# Substitutions in a minibinder against Melvirus gamma-glutamyl cyclotransferase

The target is gamma-glutamyl cyclotransferase from Melvirus.

Target sequence: MDLSQQLVNKTVAVYGTLRKGCGNHHILQGLDFQRDVIQGFKMYDLGGFPYVVHTGDHNDSISVELYEVPDYDTARRLDSLEGYHHTQGFTGFYNRIKVRTALNKEVYLYVFPNHEGEDEIESGDWVYHTDQRGWL

Starting binder sequence: SREELIELLKSKAEQSIRAVERAVKEEDYEILDFVEGASRKLAQFIASQRRERKELRRDPRFVRLVSLAEYLQKLLEIAYEEASQ

The two are predicted to dock like this:
Amino acid sequence: MDLSQQLVNKTVAVYGTLRKGCGNHHILQGLDFQRDVIQGFKMYDLGGFPYVVHTGDHNDSISVELYEVPDYDTARRLDSLEGYHHTQGFTGFYNRIKVRTALNKEVYLYVFPNHEGEDEIESGDWVYHTDQRGWL
Amino acid sequence: SREELIELLKSKAEQSIRAVERAVKEEDYEILDFVEGASRKLAQFIASQRRERKELRRDPRFVRLVSLAEYLQKLLEIAYEEASQ
């Protein structure tokens, strides 16, 4: 069974190029969203797109938009974009985990494996970061 | 460190290559879209680093990553053609 089925009718938290006004938002076009924060994560710049790493420190936070995933096609497009799949010998580009937001919402989040990152985005906010750099 | 990140991405590229090779061998192409997503992110990272960090152009670890990413892209093209038969 396809792992993307797990995402159908669930909430995904997006923090990067899927956010409203960003280059991959078209996958979520027409869907309403809520703003939220997820604690315990730092954000890093990977070269025109961000990634997040779990730190467990409540002082580390990332700004997210929350979208309900309405159907399998949307779920599969999200997992495809993020390179998320698990099979023999392939663990994907990002992993997808379940976490709870600051406003107590249960959401899925795409994360990078733990490692000491480079080029931290200290605000934890990709849209603010790109606005400061003039990357609209 | 950047060295650790490059090694991690080399590993992801190698896993992706093996996944495409297996997909073609077994004629089971479902994974290709997910590997293609990973390939795009690798390409974006490489392009950004070449532009921003010119010293990496001669770094053997980075050169190897570029080779793996380019080979992966070619394999994906072949695999998608096979899948469309």

All structures and binding outcomes here are computed predictions, not measurements.

Mutant 1. According to the structural model, E30D+D33P leaves binding about the same as the starting design, which remains the reference (the best design so far). Binder Asp30 keeps the backbone hydrogen bond that Glu30 makes to the target's Arg76. In helix 2, Pro33 gives up Asp33's salt bridge to that arginine, suggesting that this ion pair is dispensable.

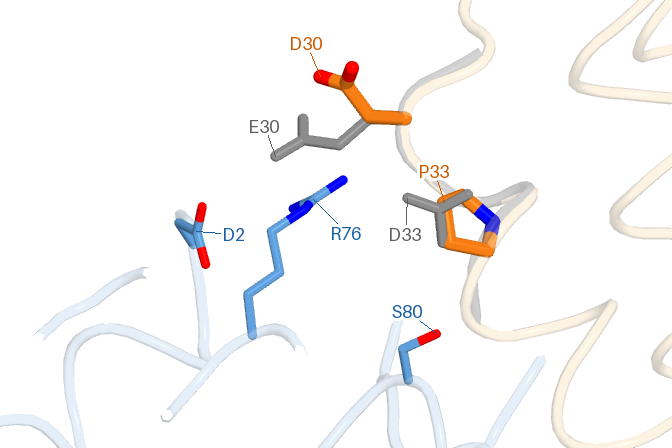
E30D and D33P near target Arg76 and Ser80, with old side chains gray, new ones orange and target residues blue. The close-ups each come from a single predicted structure, whose polar contacts are dashed; the discussion ignores those that don't recur across predictions.

Mutant 2. The predicted grip of S16G+A38M+F45Y on the target tightens, making it the new reference. In helix 2, Ala38 packs only against target Phe93, whereas the longer, flexible Met38 also reaches Phe90. Gly16, like the serine before it, only grazes target Phe90, and Tyr45 keeps the contact with target Leu46. Methionine bridging two aromatic rings is a plausible explanation, though its effect is not isolated.

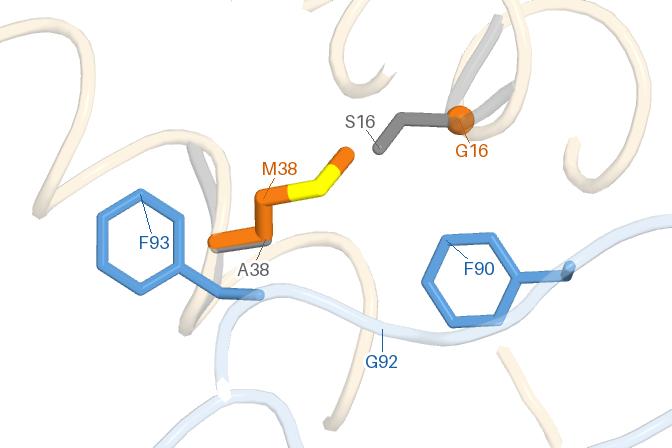
A38M and S16G beside target Phe90, Gly92 and Phe93.

Mutant 3. For F34P+K41R, binding probably deteriorates sharply. Binder Phe34 lies against target Arg76, Asp79, Ser80 and His85; proline retains only His85 and may also distort helix 2. Arg41 preserves Lys41's salt bridge to target Glu82 but loses its packing against Glu82 and Tyr94, so keeping the charge does not preserve the fit.

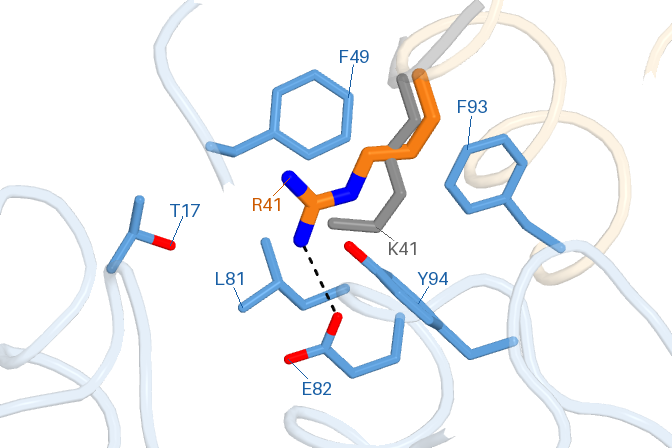
K41R among target Phe49, Glu82, Phe93 and Tyr94.

Mutant 4. R2K+L42V should bind about as avidly as the reference and is not kept. In helix 1, Lys2 trades arginine's salt bridge and hydrogen bond with target Glu118 for a salt bridge with Asp119. Val42 packs against target Phe93, which Leu42 only brushes. Either positive residue seems to suit this acidic loop.

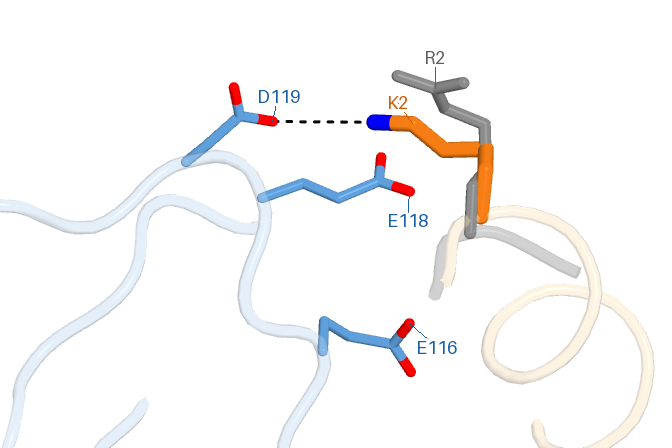
R2K near target Glu116, Glu118 and Asp119.

Mutant 5. I'd call G16L+R22E a heavy loser for predicted binding. In the reference, Gly16 and Arg22 of helix 1 make only glancing contact with target Phe90 and Gln88, respectively. The mutant yields no reliable bound structure, so crowding by leucine and the charge reversal are only possible causes.

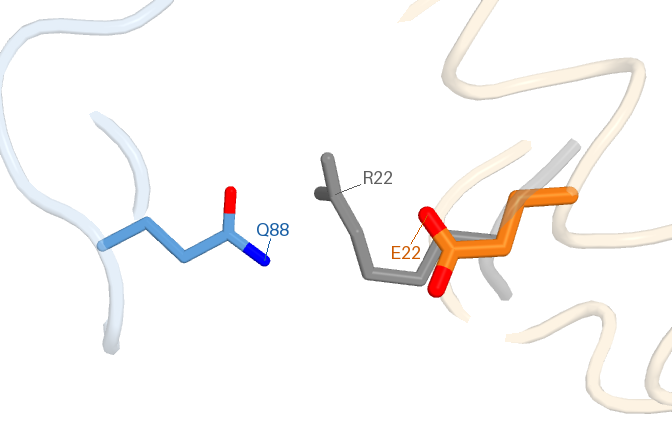
R22E beside target Gln88.

Mutant 6. The computed consequence of M38A+Q44K+Y45F for complex formation is a loss. Ala38 no longer reaches target Phe90, while Phe45 still meets Leu46. Lys44 keeps glutamine's contact with target Phe49 and adds a hydrogen bond to the Gly48 backbone. The result supports a role for Met38, although the other substitutions could contribute.

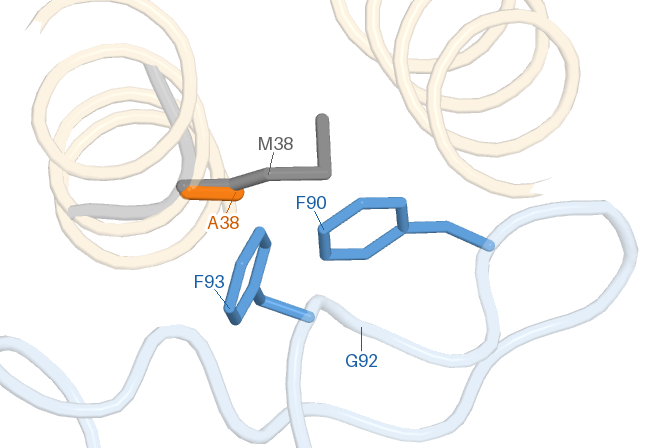
M38A near target Phe90, Gly92 and Phe93.

Mutant 7. In the model, L9Y+G16V greatly decreases binding. Binder Leu9 normally packs against target Phe93, where tyrosine would bring a bigger ring and a polar hydroxyl, while valine adds branching at position 16. Both may crowd helix 1, but no trustworthy complex emerges to show it.

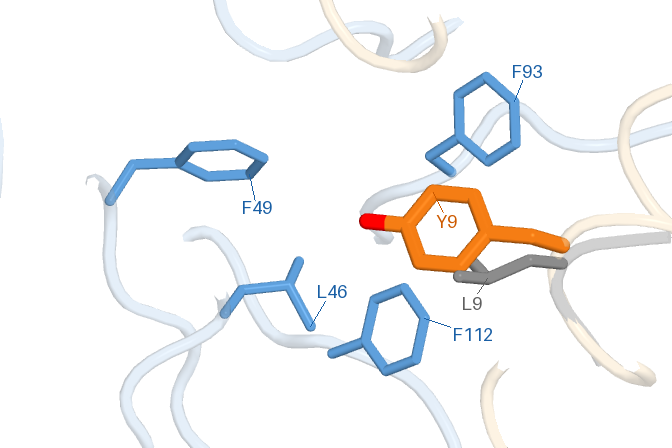
L9Y with target Leu46, Phe49, Phe93 and Phe112.

Mutant 8. With L8M+G37F, the modelled grip loosens considerably. Met8 retains leucine's contacts with target Phe112 and Pro113 and adds His115. Gly37 barely meets target Ser80 and Leu81, whereas Phe37 presses against Leu81, Glu82, Gly83, Phe93 and Tyr94. Binder Gln15 also loses its packing on target Phe90, so the new ring may be disturbing the fit rather than filling a vacancy.

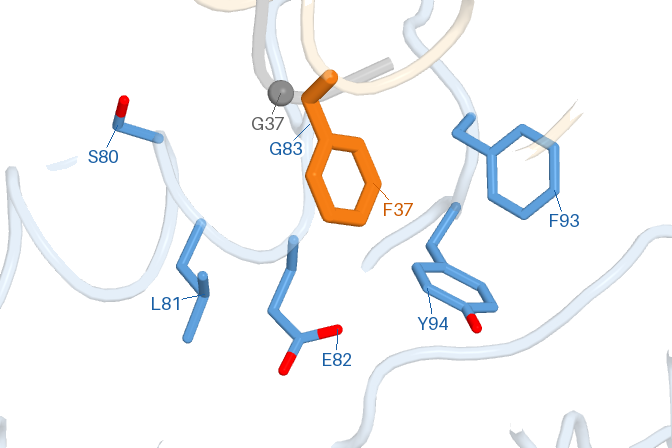
G37F among target Leu81, Glu82, Gly83, Phe93 and Tyr94.

Mutant 9. For L5F+V35I, predicted binding deteriorates. Phe5 keeps leucine's contacts with target Leu46, Phe112 and His115, adding Tyr51 and a backbone hydrogen bond to His115. Ile35 rests on target Phe90 just as valine does. These contacts do not explain the decline.

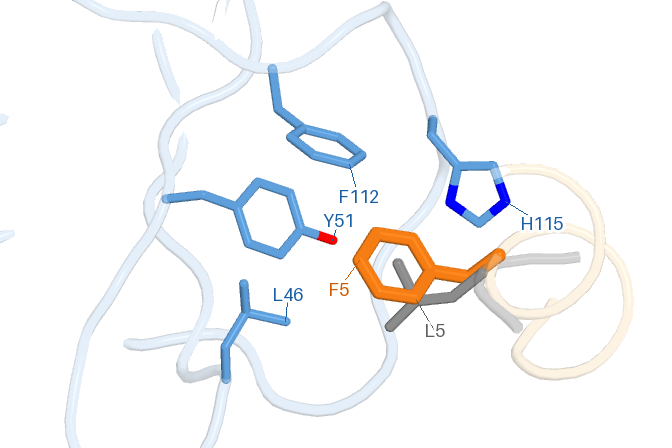
L5F beside target Leu46, Tyr51, Phe112 and His115.

Mutant 10. Q15L+D33S is expected to bind far less avidly than the reference. Binder Gln15 packs on target Phe90 and hydrogen-bonds to both the backbone and side chain of Thr91. Leucine cannot form these bonds and hardly touches the loop. Ser33 replaces a salt bridge with hydrogen bonds to target Arg76 and Ser80. Since mutant 1 tolerates losing Asp33, the missing amide at position 15 is the likelier cause.

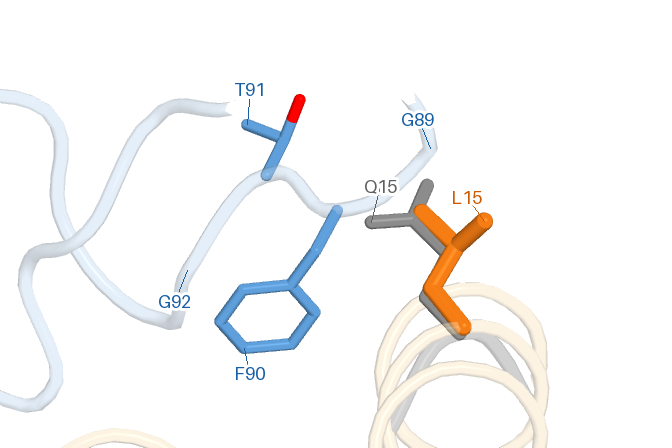
Q15L along the target loop from Gly89 to Gly92.

Mutant 11. I'd rate L9F+D33N+M38Y a large setback for predicted binding. Rigid rings replace binder Leu9 and Met38, both of which lie against target Phe93, and Asn33 removes the charge that pairs with target Arg76. Crowding around Phe93 is conceivable, but the binder cannot be placed with confidence.

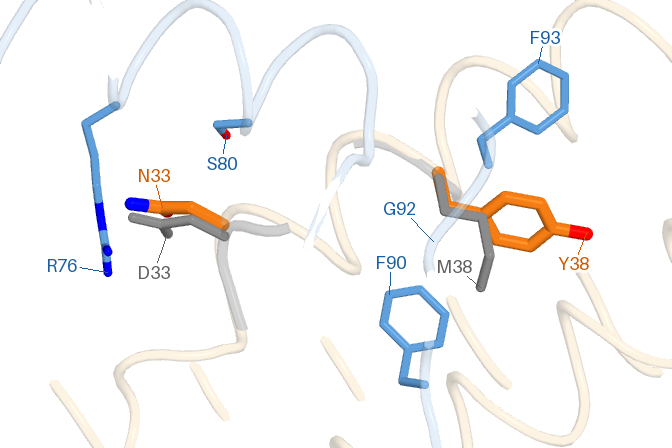
M38Y and D33N with target Arg76, Ser80, Phe90 and Phe93.

Mutant 12. The predicted effect of Q15H+F34L on complex formation is a large loss. His15 stays on target Phe90 but makes neither of glutamine's hydrogen bonds to Thr91, while Leu34 keeps all of phenylalanine's partners. Binder Ala19, Ile31 and Val35 all lose contact with Phe90, suggesting that the target loop no longer sits properly against the two helices.

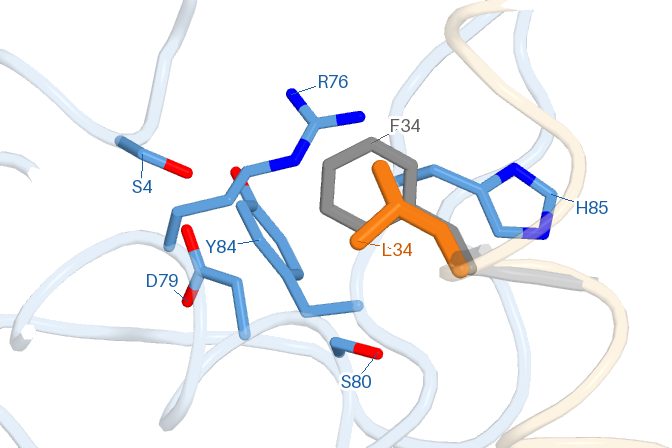
F34L among target Arg76, Asp79, Ser80 and His85.

Mutant 13. According to the model, E4H+A19W+I31W strongly decreases binding. His4, like Glu4, only skims target His115. Trp19 keeps alanine's contact with target Phe90 and reaches His85, but Trp31 abandons both of these, isoleucine's partners, for target Asp2 and Arg76. Two tryptophans may be more than this space can hold.

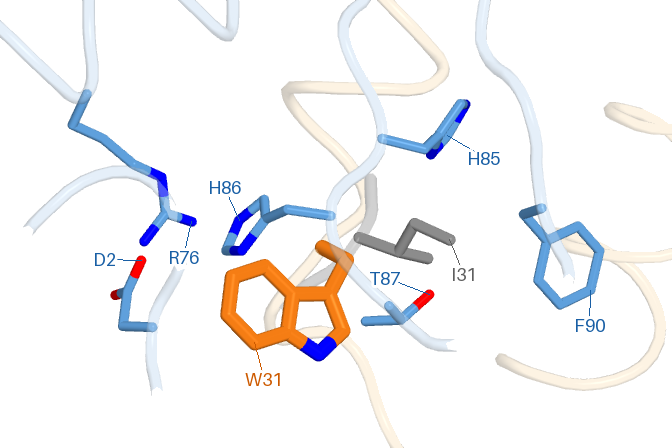
I31W with target Asp2, Arg76, His85 and Phe90.

Mutant 14. The computed grip of Q15N+Q44Y loosens. Asn15 preserves the hydrogen bonds to target Thr91 and adds one to the Gly89 backbone, while Tyr44 packs on target Phe49 as glutamine does. The contacts offer no clear cause. Still, the decline is milder than with the Leu15 or His15 mutants, consistent with those hydrogen bonds mattering.

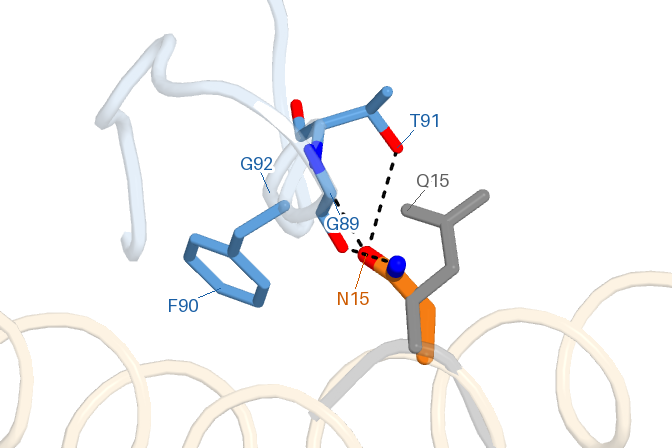
Q15N beside target Gly89, Phe90 and Thr91.

Mutant 15. For E30D+D33P+Y71E, binding probably improves, and this becomes the reference. Pro33 again gives up the salt bridge to target Arg76, but now Asp30 forms one and avoids Glu30's unfavorable approach to target Asp2. Elsewhere, binder Arg2 regains a salt bridge to target Asp119. Position 71, in helix 4, has no stable target contact before or after. Because the first two substitutions are neutral in mutant 1, the gain may depend on an indirect effect of Glu71 or on the substitutions inherited from mutant 2.

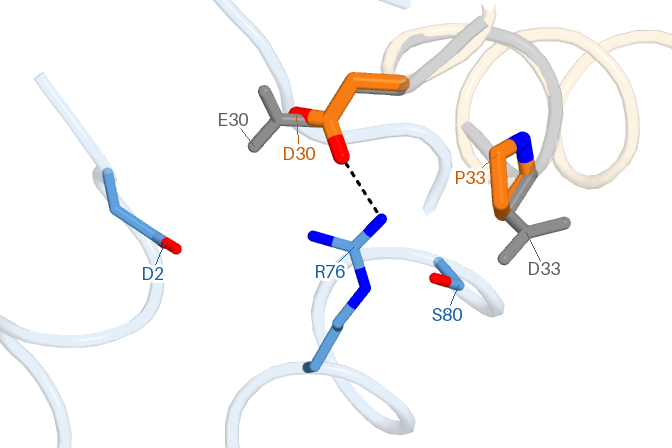
E30D and D33P near target Asp2, Arg76 and Ser80.

Mutant 16. G16S+V35L+Y45L should bind much less avidly than the reference. Ser16 now packs against target Phe90, while Leu35 leaves that ring for His85. Leu45 keeps tyrosine's contact with target Leu46 and adds Phe49. Binder Leu5 loses target Leu46, and Gln15 loses its bond to the Thr91 backbone, which suggests a shift across the interface.

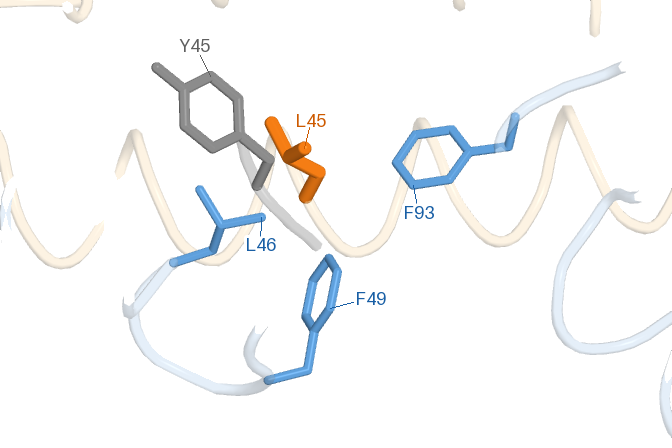
Y45L beside target Leu46, Phe49 and Phe93.

Mutant 17. I'd call E4R+L8I a winner for predicted binding, and it becomes the reference. In the preceding reference, binder Leu8 packs only on target His115; Ile8 also recovers Phe112 and Pro113. Arg4 gives up glutamate's packing on His115 and its hydrogen bond to the target's Glu116 backbone, and binder Arg2 loses its Asp119 salt bridge. Better hydrophobic packing, or a more positive charge near the acidic loop, may outweigh these losses.

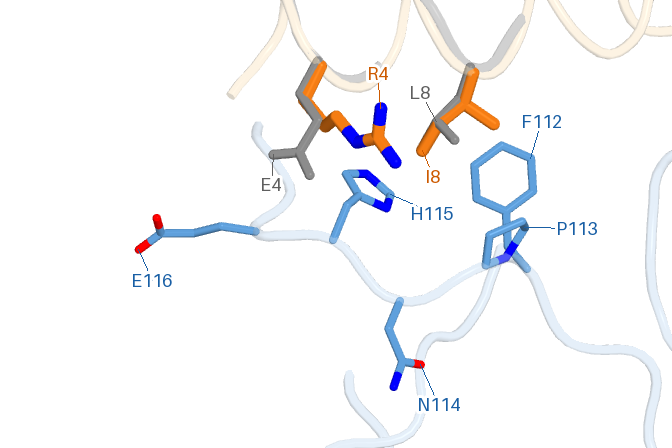
L8I and E4R near target Phe112, Pro113, His115 and Glu116.

Mutant 17 is the best design overall, carrying E4R+L8I+S16G+E30D+D33P+A38M+F45Y+Y71E. It has a confidently modelled interface and is predicted to bind far better than the starting design.

Final binder sequence: SRERLIEILKSKAEQGIRAVERAVKEEDYDILPFVEGMSRKLAQYIASQRRERKELRRDPRFVRLVSLAEELQKLLEIAYEEASQ

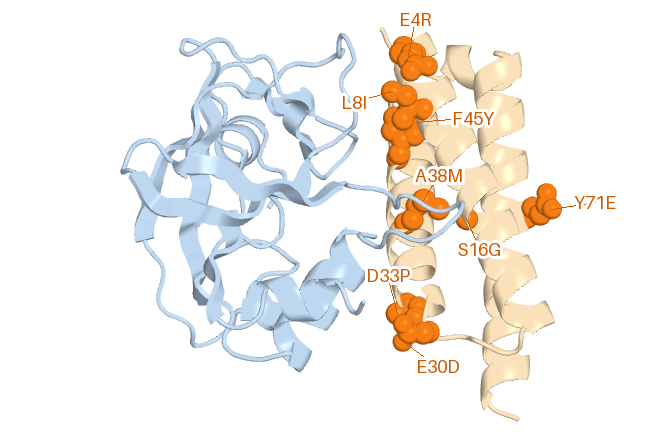
The final complex, with the target pale blue, the binder pale orange and side chains that differ from the start as orange spheres.

The predictions favor a binder that covers the target's Phe90, Phe93 and Phe112 with mostly aliphatic side chains. Helix 1 supplies Leu5, Ile8, Leu9 and the small Ala19, and helix 2 supplies Ile31, Val35 and the flexible Met38. Aromatic residues suit binder position 34, against target Arg76, Asp79, Ser80 and His85, and position 45, against target Leu46.

The favored polar contacts are binder Lys12 with the target's Gly92 and Phe93 backbone, Gln15 with target Thr91, and Lys41 with target Glu82. Positive residues at binder positions 2 and 53 complement target Glu118 and Asp119. An acidic residue at position 30 pairs with target Arg76, while the salt bridge from position 33 appears optional.

The predictions argue against enlarging Gly16 or Gly37, placing aromatic rings at binder positions 5, 9, 19, 31 or 38, putting proline at 34, or losing the hydrogen bonds from 15. Each warning comes from combined substitutions, so none is established alone. Across these mutants, preserving the fit around target Phe90 and Phe93 appears to matter more than adding contacts.